The target is Coenzyme Q-binding protein COQ10 START domain-containing protein.

Target sequence: MKLESPKISVSKSPESVFDFLTDVKNFESLMPENISKFEVLNEDTFVFALKGMPEIILKKKEVVPPNKIVLGAAGGKIDFSLIGNITKIDETSCEVQLEFSGDFNPMMAMMIKGPISKFIETLATSIPKVI

Starting minibinder: PSPEERADLVQIKIFFLGLALQSLVDEKDEDVVERKARRILDRFLRENDFSPELRREVERAFRGMLRVVLEEVRRRKAEEENQ

The predicted pose of the binder on its target:
């Protein structure tokens, strides 16, 4: 399945947003409230857990500077990707859209589609607030 | 937080609950799936302070997601027995 966040305008260059999103420690500030764990394992990898939930490991898998960053679930039984797409508006502004990609059972996908959309919307709208 | 903000956070948590439950599809035994899923839900409810309305929403989502997981477990087991 594939889901997209709203397109979010950011008053920073594409390169600045790209640098922000490729530094994995910055994802701590993008997470929703009630995070119980956030730990950077290496320059490409971090682990986090929402309160009361199992840990998730995300790994930076692909970058296309300054337009695209791909984080994938790592070391787990769940196969999904979180993609950051950055489109230049001008030298000092850009547009960011997050994409979720995962291989779910069709019935499960229908049930969690709304929840997934809310998650990626929350991440996307947080970028201009924290950068 | 406003009622809308609390509802939004619950949706995000339901997504992560779904990921945790989906990870159980590799289990062979439905009783093990049900026990592990129940432990996940119980910890989730214990560690988060939900209003009665939001708790009912979470429990409803859990039941639906667990049913889908159990159906997938049964489907995979049937495929293995036919090979």
């Amino acid at each position: 399945m594939k889901l997209e966040s709203p397109k979010i305008s950011v008053s920073k260059s594409p390169e600045s947003v790209f640098d922000f999103l490729t530094d994995v420690k910055n994802f701590e500030s993008l997470m929703p409230e009630n995070i119980s764990k956030f730990e950077v394992l290496n320059e490409d990898t971090f682990v986090f857990a929402l309160k009361g939930m199992p840990e998730i490991i995300l790994k930076k898998k692909e970058v296309v500077p300054p337009n695209k960053i791909v984080l994938g679930a790592a070391g787990g039984k769940i196969d999904f990707s979180l993609i950051g797409n950055i489109t230049k508006i001008d030298e000092t502004s850009c547009e960011v859209q997050l994409e979720f990609s995962g291989d779910f059972n069709p019935m499960m996908a229908m049930m969690i589609k709304g929840p997934i959309s809310k998650f990626i919307e929350t991440l996307a709208t947080s970028i201009p607030k924290v950068i | 937080p406003s009622p809308e903000e609390r509802a939004d956070l619950v949706q995000i948590k339901i997504f992560f609950l779904g990921l945790a439950l989906q990870s159980l599809v590799d289990e062979k035994d439905e009783d093990v799936v049900e026990r592990k899923a129940r432990r996940i839900l119980d910890r989730f409810l214990r560690e988060n302070d939900f209003s009665p309305e939001l708790r009912r929403e979470v429990e409803r989502a859990f039941r639906g997601m667990l049913r889908v997981v159990l159906e997938e477990v049964r489907r995979r087991k049937a495929e293995e027995e036919n090979q």

The structures and effects described here are predictions from a structural model: plausible, but not verified by measurement.

The modeled complex suggests that I40V, versus the starting design, tightens binding. In the binder's second helix, isoleucine and valine alike only graze the target's Gly52 and Met53, so local contacts do not explain the gain. Elsewhere, binder Asn48 gains a hydrogen bond to target Asn34, while binder Leu19 leaves target Ile78. This candidate becomes the running best.

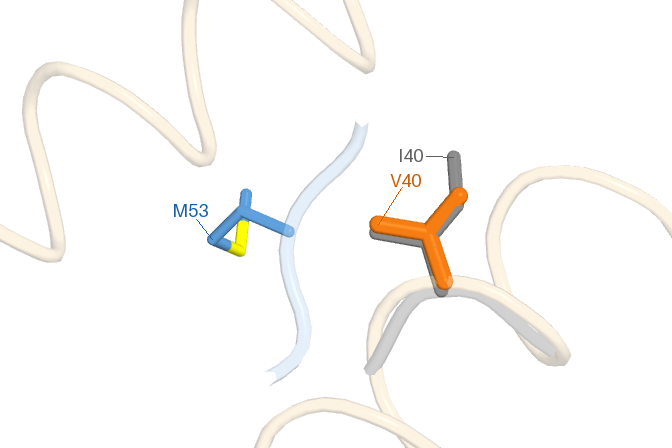
I40V beside target Met53, with the old side chain gray, the new one orange and the target's residues blue. The close-ups each come from a single predicted structure, whose polar contacts are dashed; a bond that most other predictions lack is treated as absent in the text.

Carrying M65Q, the binder is predicted to attach far less firmly. Met65, in its third helix, lies against the target's Met108 and Met111; with glutamine, the model cannot place the binder reliably. A polar amide probably makes a poor partner for this greasy patch, and Met65 stays.

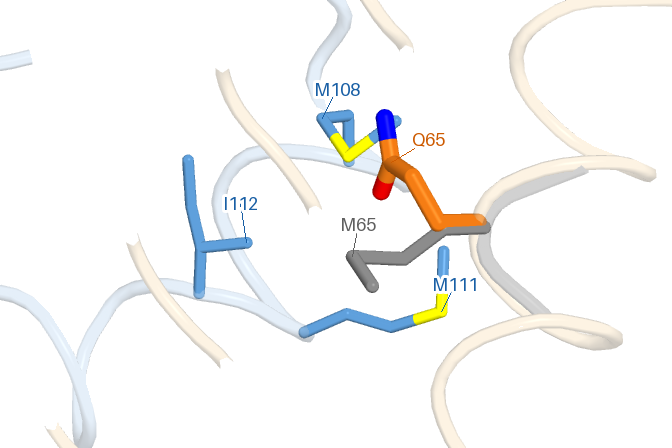
M65Q laid onto the earlier pose, with target Met108, Met111 and Ile112.

With P1R, the modeled complex seems more loosely bound. The binder's N-terminal proline has no lasting contact, whereas arginine brushes target Lys77 in an altered binding pose. So faint a contact hardly accounts for the loss. Proline is kept.

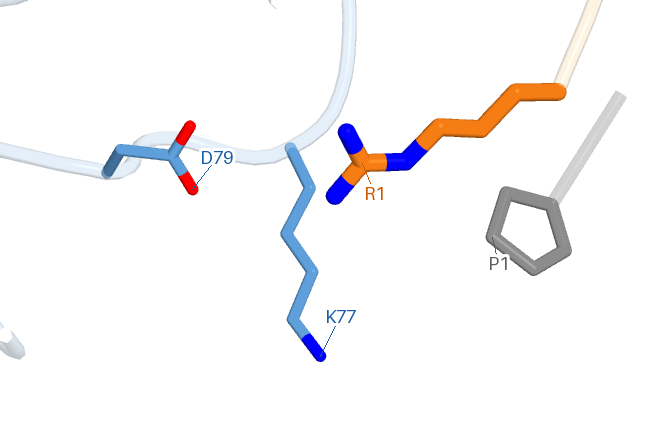
P1R near target Lys77 and Asp79, with the old binder laid onto the new pose.

For the E71D variant, the predicted strength of binding shrinks. Glu71, in the binder's third helix, just reaches target Met107, and the shorter aspartate does not. Binder Asn48 also loses its hydrogen bond to target Asn34. Aspartate's weaker preference for helices may contribute, and Glu71 remains.

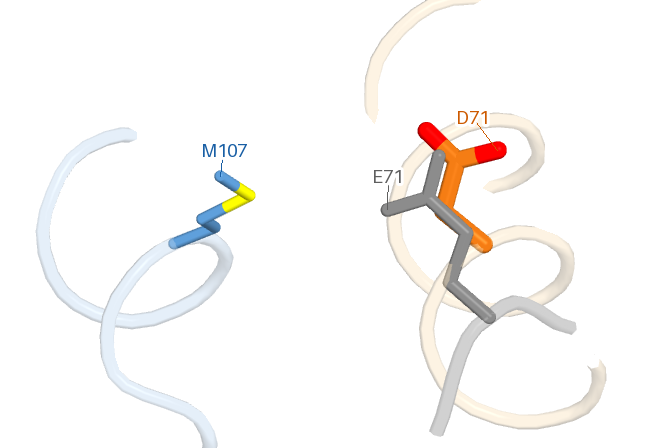
E71D beside target Met107.

What is modeled next is M65V, and it appears to impair binding severely. As with glutamine, no dependable pose emerges. Being nonpolar is evidently not enough: the binder probably needs methionine's reach as well to cover target Met108 and Met111. The running best is unchanged.

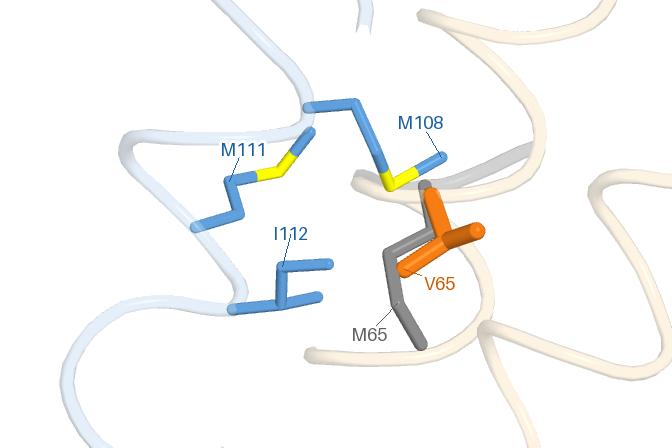
M65V laid onto the earlier pose, with target Met108, Met111 and Ile112.

The modeled complex suggests that F16W, versus the running best, loosens binding. From the binder's first helix, either ring meets the target's Phe48, Leu50, Met53, Ile56 and Phe119. With the partners unchanged, my inference is that the larger indole fits this hydrophobic pocket less comfortably. Phe16 stays.

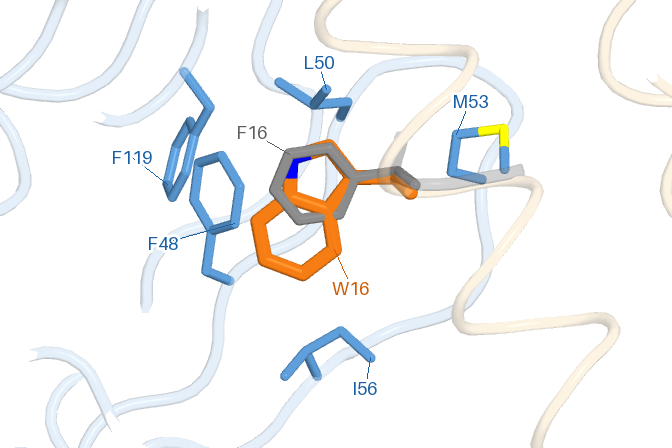
F16W among target Phe48, Leu50, Met53, Ile56 and Phe119.

Carrying K13N, the binder is expected to attach more firmly. Lys13, in the first helix, merely rests against target Asn34, while asparagine hydrogen-bonds to it. Binder Asn48 gives up its own bond to Asn34 and settles against target Lys51. The benefit could come from the new bond or from shedding a long, charged side chain. K13N joins I40V in the running best.

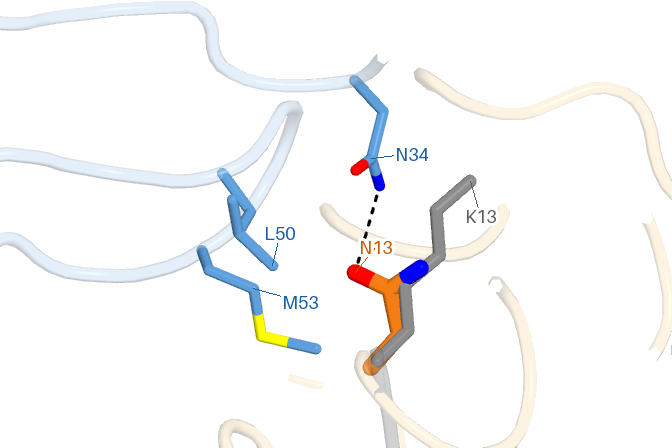
K13N with target Asn34, Leu50 and Met53.

With F15I, the modeled complex seems far more loosely bound. The binder's Phe15, in the first helix, nestles among target Phe100, Pro115, Ile116 and Phe119, and with isoleucine the pose becomes uncertain. A shorter, branched side chain probably cannot fill the ring's space. Phenylalanine is retained.

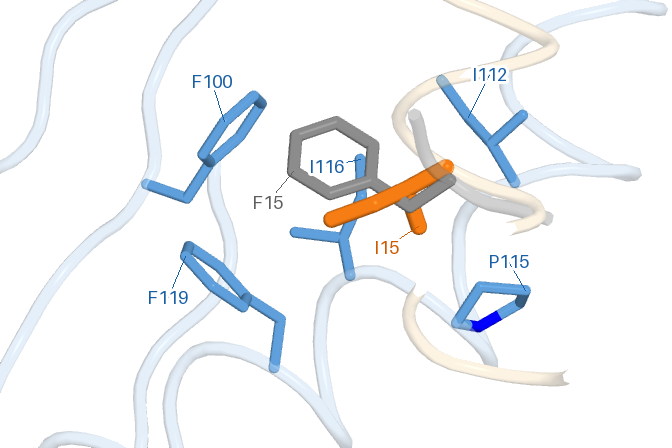
F15I with target Phe100, Ile112, Pro115, Ile116 and Phe119.

For the I12V variant, the predicted strength of binding shrinks sharply. Ile12, in the binder's first helix, spans target Pro32, Lys118, Phe119 and Thr122; valine, one carbon smaller, holds only Lys118 and Phe119. New contacts from binder Arg43 and Glu72 do not compensate, suggesting that this site must be filled closely. Ile12 stays.

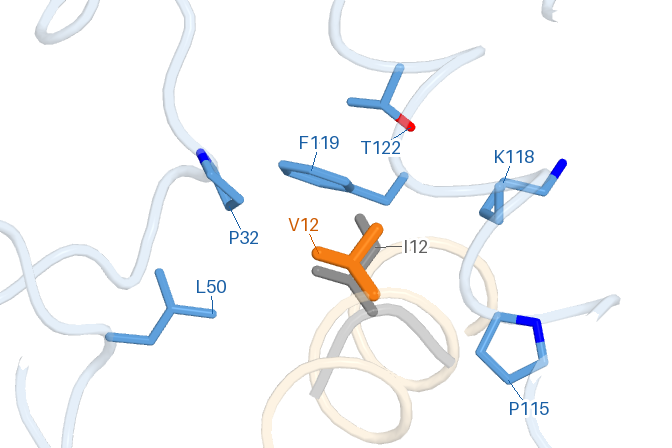
I12V with target Pro32, Lys118, Phe119 and Thr122.

Here the modeled replacement is F16M, and it appears to leave binding essentially unaffected. Methionine keeps all of phenylalanine's partners on the target: Phe48, Leu50, Met53, Ile56 and Phe119. Taken with tryptophan, this suggests that the pocket needs a hydrophobe of suitable size, aromatic or not. The running best keeps Phe16.

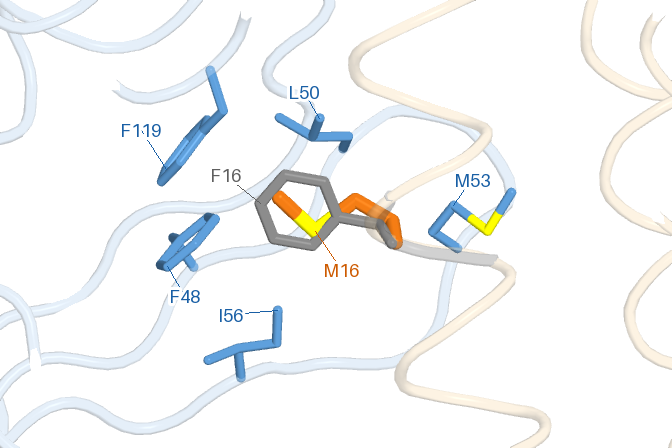
F16M among target Phe48, Leu50, Met53, Ile56 and Phe119.

The modeled complex suggests that R43L greatly loosens binding. Arg43, in the binder's second helix, lightly touches target Gly52, but leucine meets target Met107, across the site, in a different pose. An added hydrophobe here may encourage a poorer way of docking. Arginine is kept.

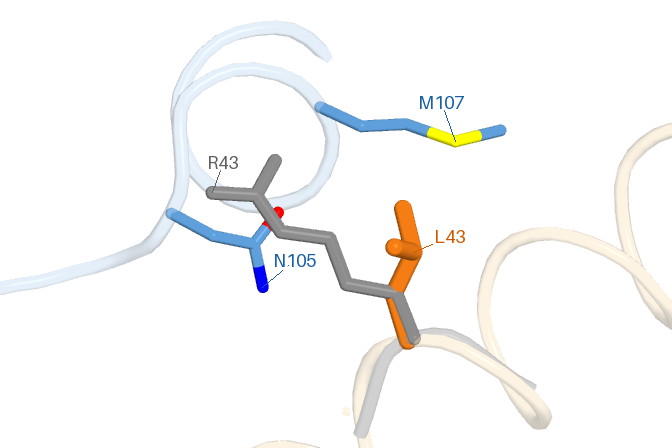
R43L near target Asn105 and Met107, with the old binder laid onto the new pose.

Carrying F44A, the binder is predicted to attach more firmly. Alanine, in the second helix, still contacts target Met53, as the ring did. Binder Asn13 now reaches Met53 too, and binder Arg43 closes on target Gly52, although binder Val68 leaves target Asn105. Removing bulk probably lets the target's loop sit more snugly. F44A is carried into the running best.

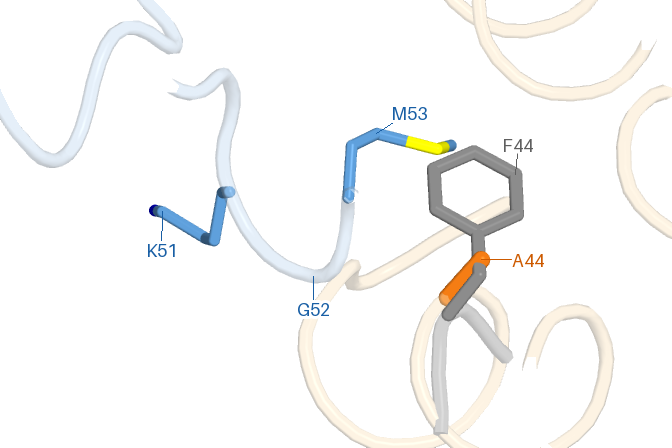
F44A beside target Lys51, Gly52 and Met53.

With D26E, the modeled complex seems about as tightly bound. From this binder loop, either acid only skims target Lys77, so the extra length buys no salt bridge. A hydrogen bond appears between binder Glu72 and target Asn105 without evident benefit, and Asp26 stays.

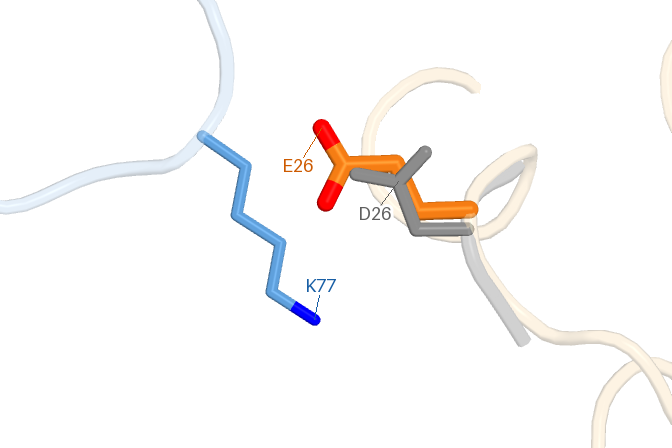
D26E beside target Lys77.

For the N13V variant, the predicted strength of binding persists. Valine loses the hydrogen bond to target Asn34 and only brushes that residue and Met53, while binder Asn48 resumes bonding to Asn34 amid other small shifts. Asparagine's bond thus looks dispensable, and its earlier gain may owe more to removing lysine. Asn13 remains.

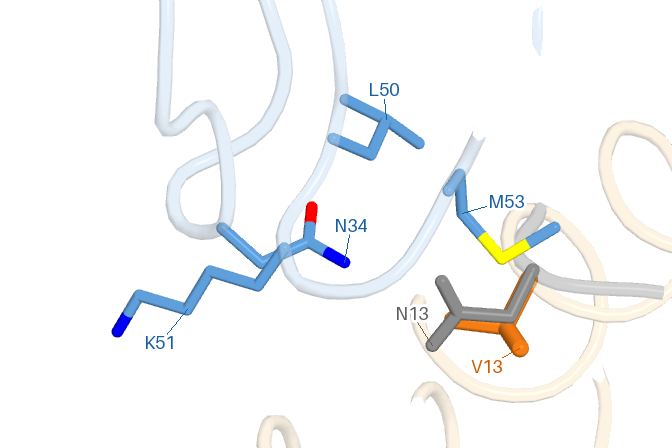
N13V with target Asn34, Leu50, Lys51 and Met53.

P1R is modeled again, now on the updated running best, and appears to leave binding much as it is. Proline grazes target Glu33, and arginine forms a salt bridge with it. An exposed ion pair at a mobile terminus is probably worth little, and the replacement is not adopted.

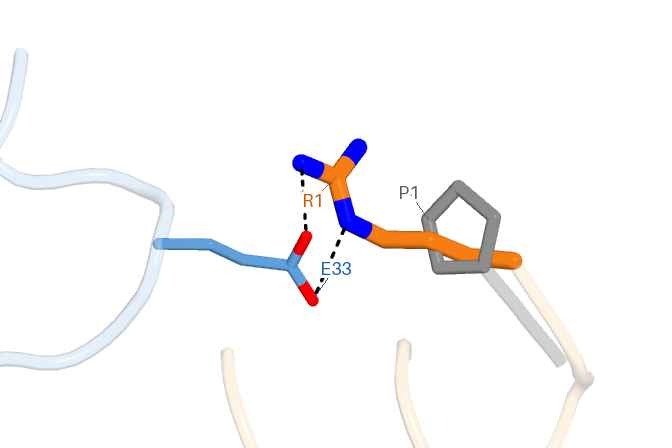
P1R beside target Glu33.

The modeled complex suggests that F15E, versus the running best, loosens binding drastically. Glutamate keeps target Pro115, Ile116 and Phe119 but loses Phe100, and binder Ile12 slips off target Thr122. Burying a carboxylate among nonpolar side chains is likely costly. Phe15 stays.

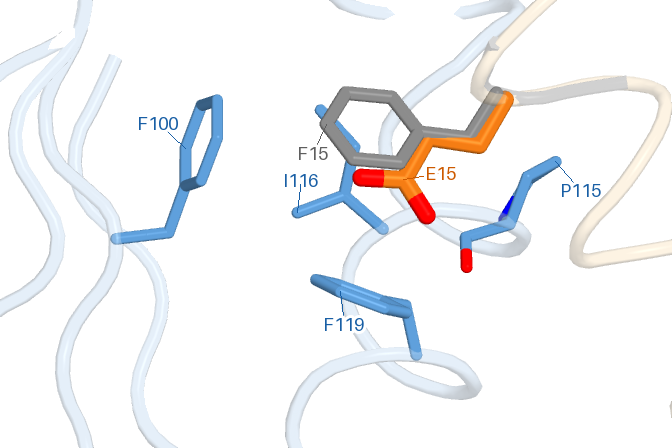
F15E with target Phe100, Pro115, Ile116 and Phe119.

Carrying I12D, the binder is expected to attach much less firmly. Aspartate abandons all of isoleucine's partners and touches target Leu50 instead, while binder Asp8 and Gln11 lose their packing against target Lys118. Both short and charged, it seems unable to seat this stretch of helix. Ile12 is retained.

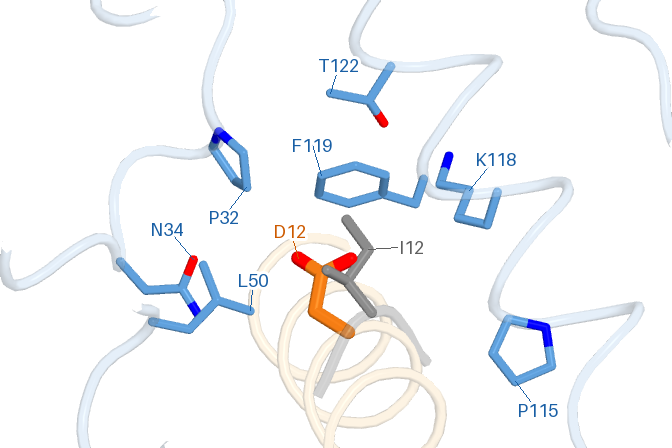
I12D with target Pro32, Leu50, Lys118, Phe119 and Thr122.

With N13H, the modeled complex seems just about as tightly bound. Histidine preserves the hydrogen bond to target Asn34, adds another to the backbone of target Lys51 and reaches target Leu50, though binder Ala44 loses target Met53. The richer contacts bring no net gain at this apparently tolerant position, so Asn13 stays.

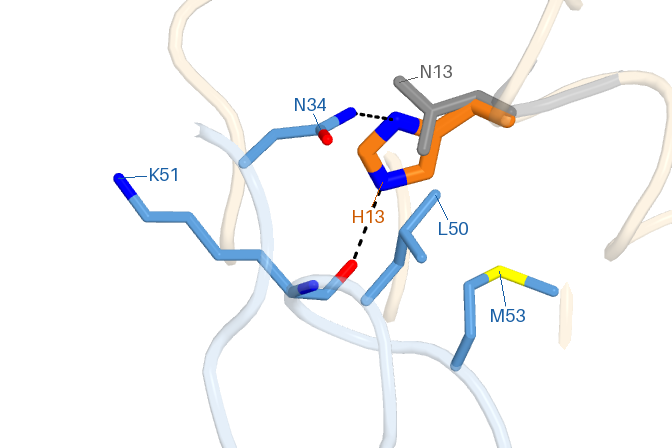
N13H with target Asn34, Leu50, Lys51 and Met53.

For the F15Y variant, the predicted strength of binding shrinks steeply. Tyrosine still meets target Pro115, Ile116 and Phe119 but, like glutamate, loses Phe100. The pocket probably has neither room nor a polar partner for the hydroxyl, and the replacement is dropped.

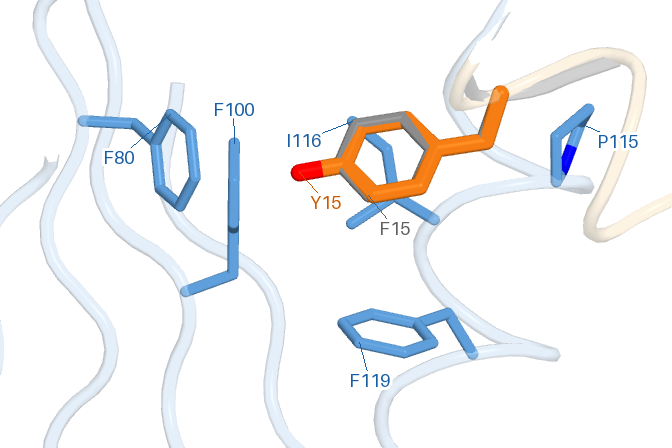
F15Y with target Phe80, Phe100, Pro115, Ile116 and Phe119.

The best design overall carries K13N/I40V/F44A and is predicted to bind far better than the starting design, with a confidently modeled interface.

Final sequence: PSPEERADLVQINIFFLGLALQSLVDEKDEDVVERKARRVLDRALRENDFSPELRREVERAFRGMLRVVLEEVRRRKAEEENQ

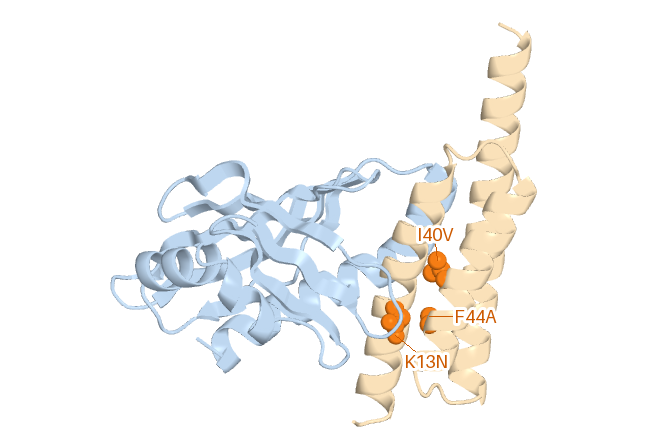
The whole final complex, with the target pale blue, the binder pale orange and the side chains that differ from the start as orange spheres.

For this target, the predictions favor a closely fitted hydrophobic core on the binder's first helix. Position 12 wants isoleucine against target Pro32, Lys118, Phe119 and Thr122, and position 15 wants phenylalanine reaching target Phe100. Position 16 takes phenylalanine or methionine in the pocket around target Phe48, Leu50 and Ile56. On the third helix, Met65 supplies the long nonpolar chain that target Met108 and Met111 seem to need, with binder Val68 alongside.

Near the target's Gly52 and Met53, the models prefer smaller binder residues, valine at 40 and alanine at 44, with arginine retained at 43. Position 13 does about equally well with asparagine, valine or histidine, and asparagine is preferred to lysine. The final model also keeps a salt bridge from binder Asp8 to target Lys118 and hydrogen bonds from binder Glu47 and Asn48 to the target's backbone, though no replacement tests these.

The predictions argue against shorter or more polar side chains at binder positions 12, 15 and 65, even a single added hydroxyl at 15, and against tryptophan at 16, leucine at 43 and aspartate at 71. Extra polar contacts at the rim bring little predicted affinity compared with keeping the core properly filled.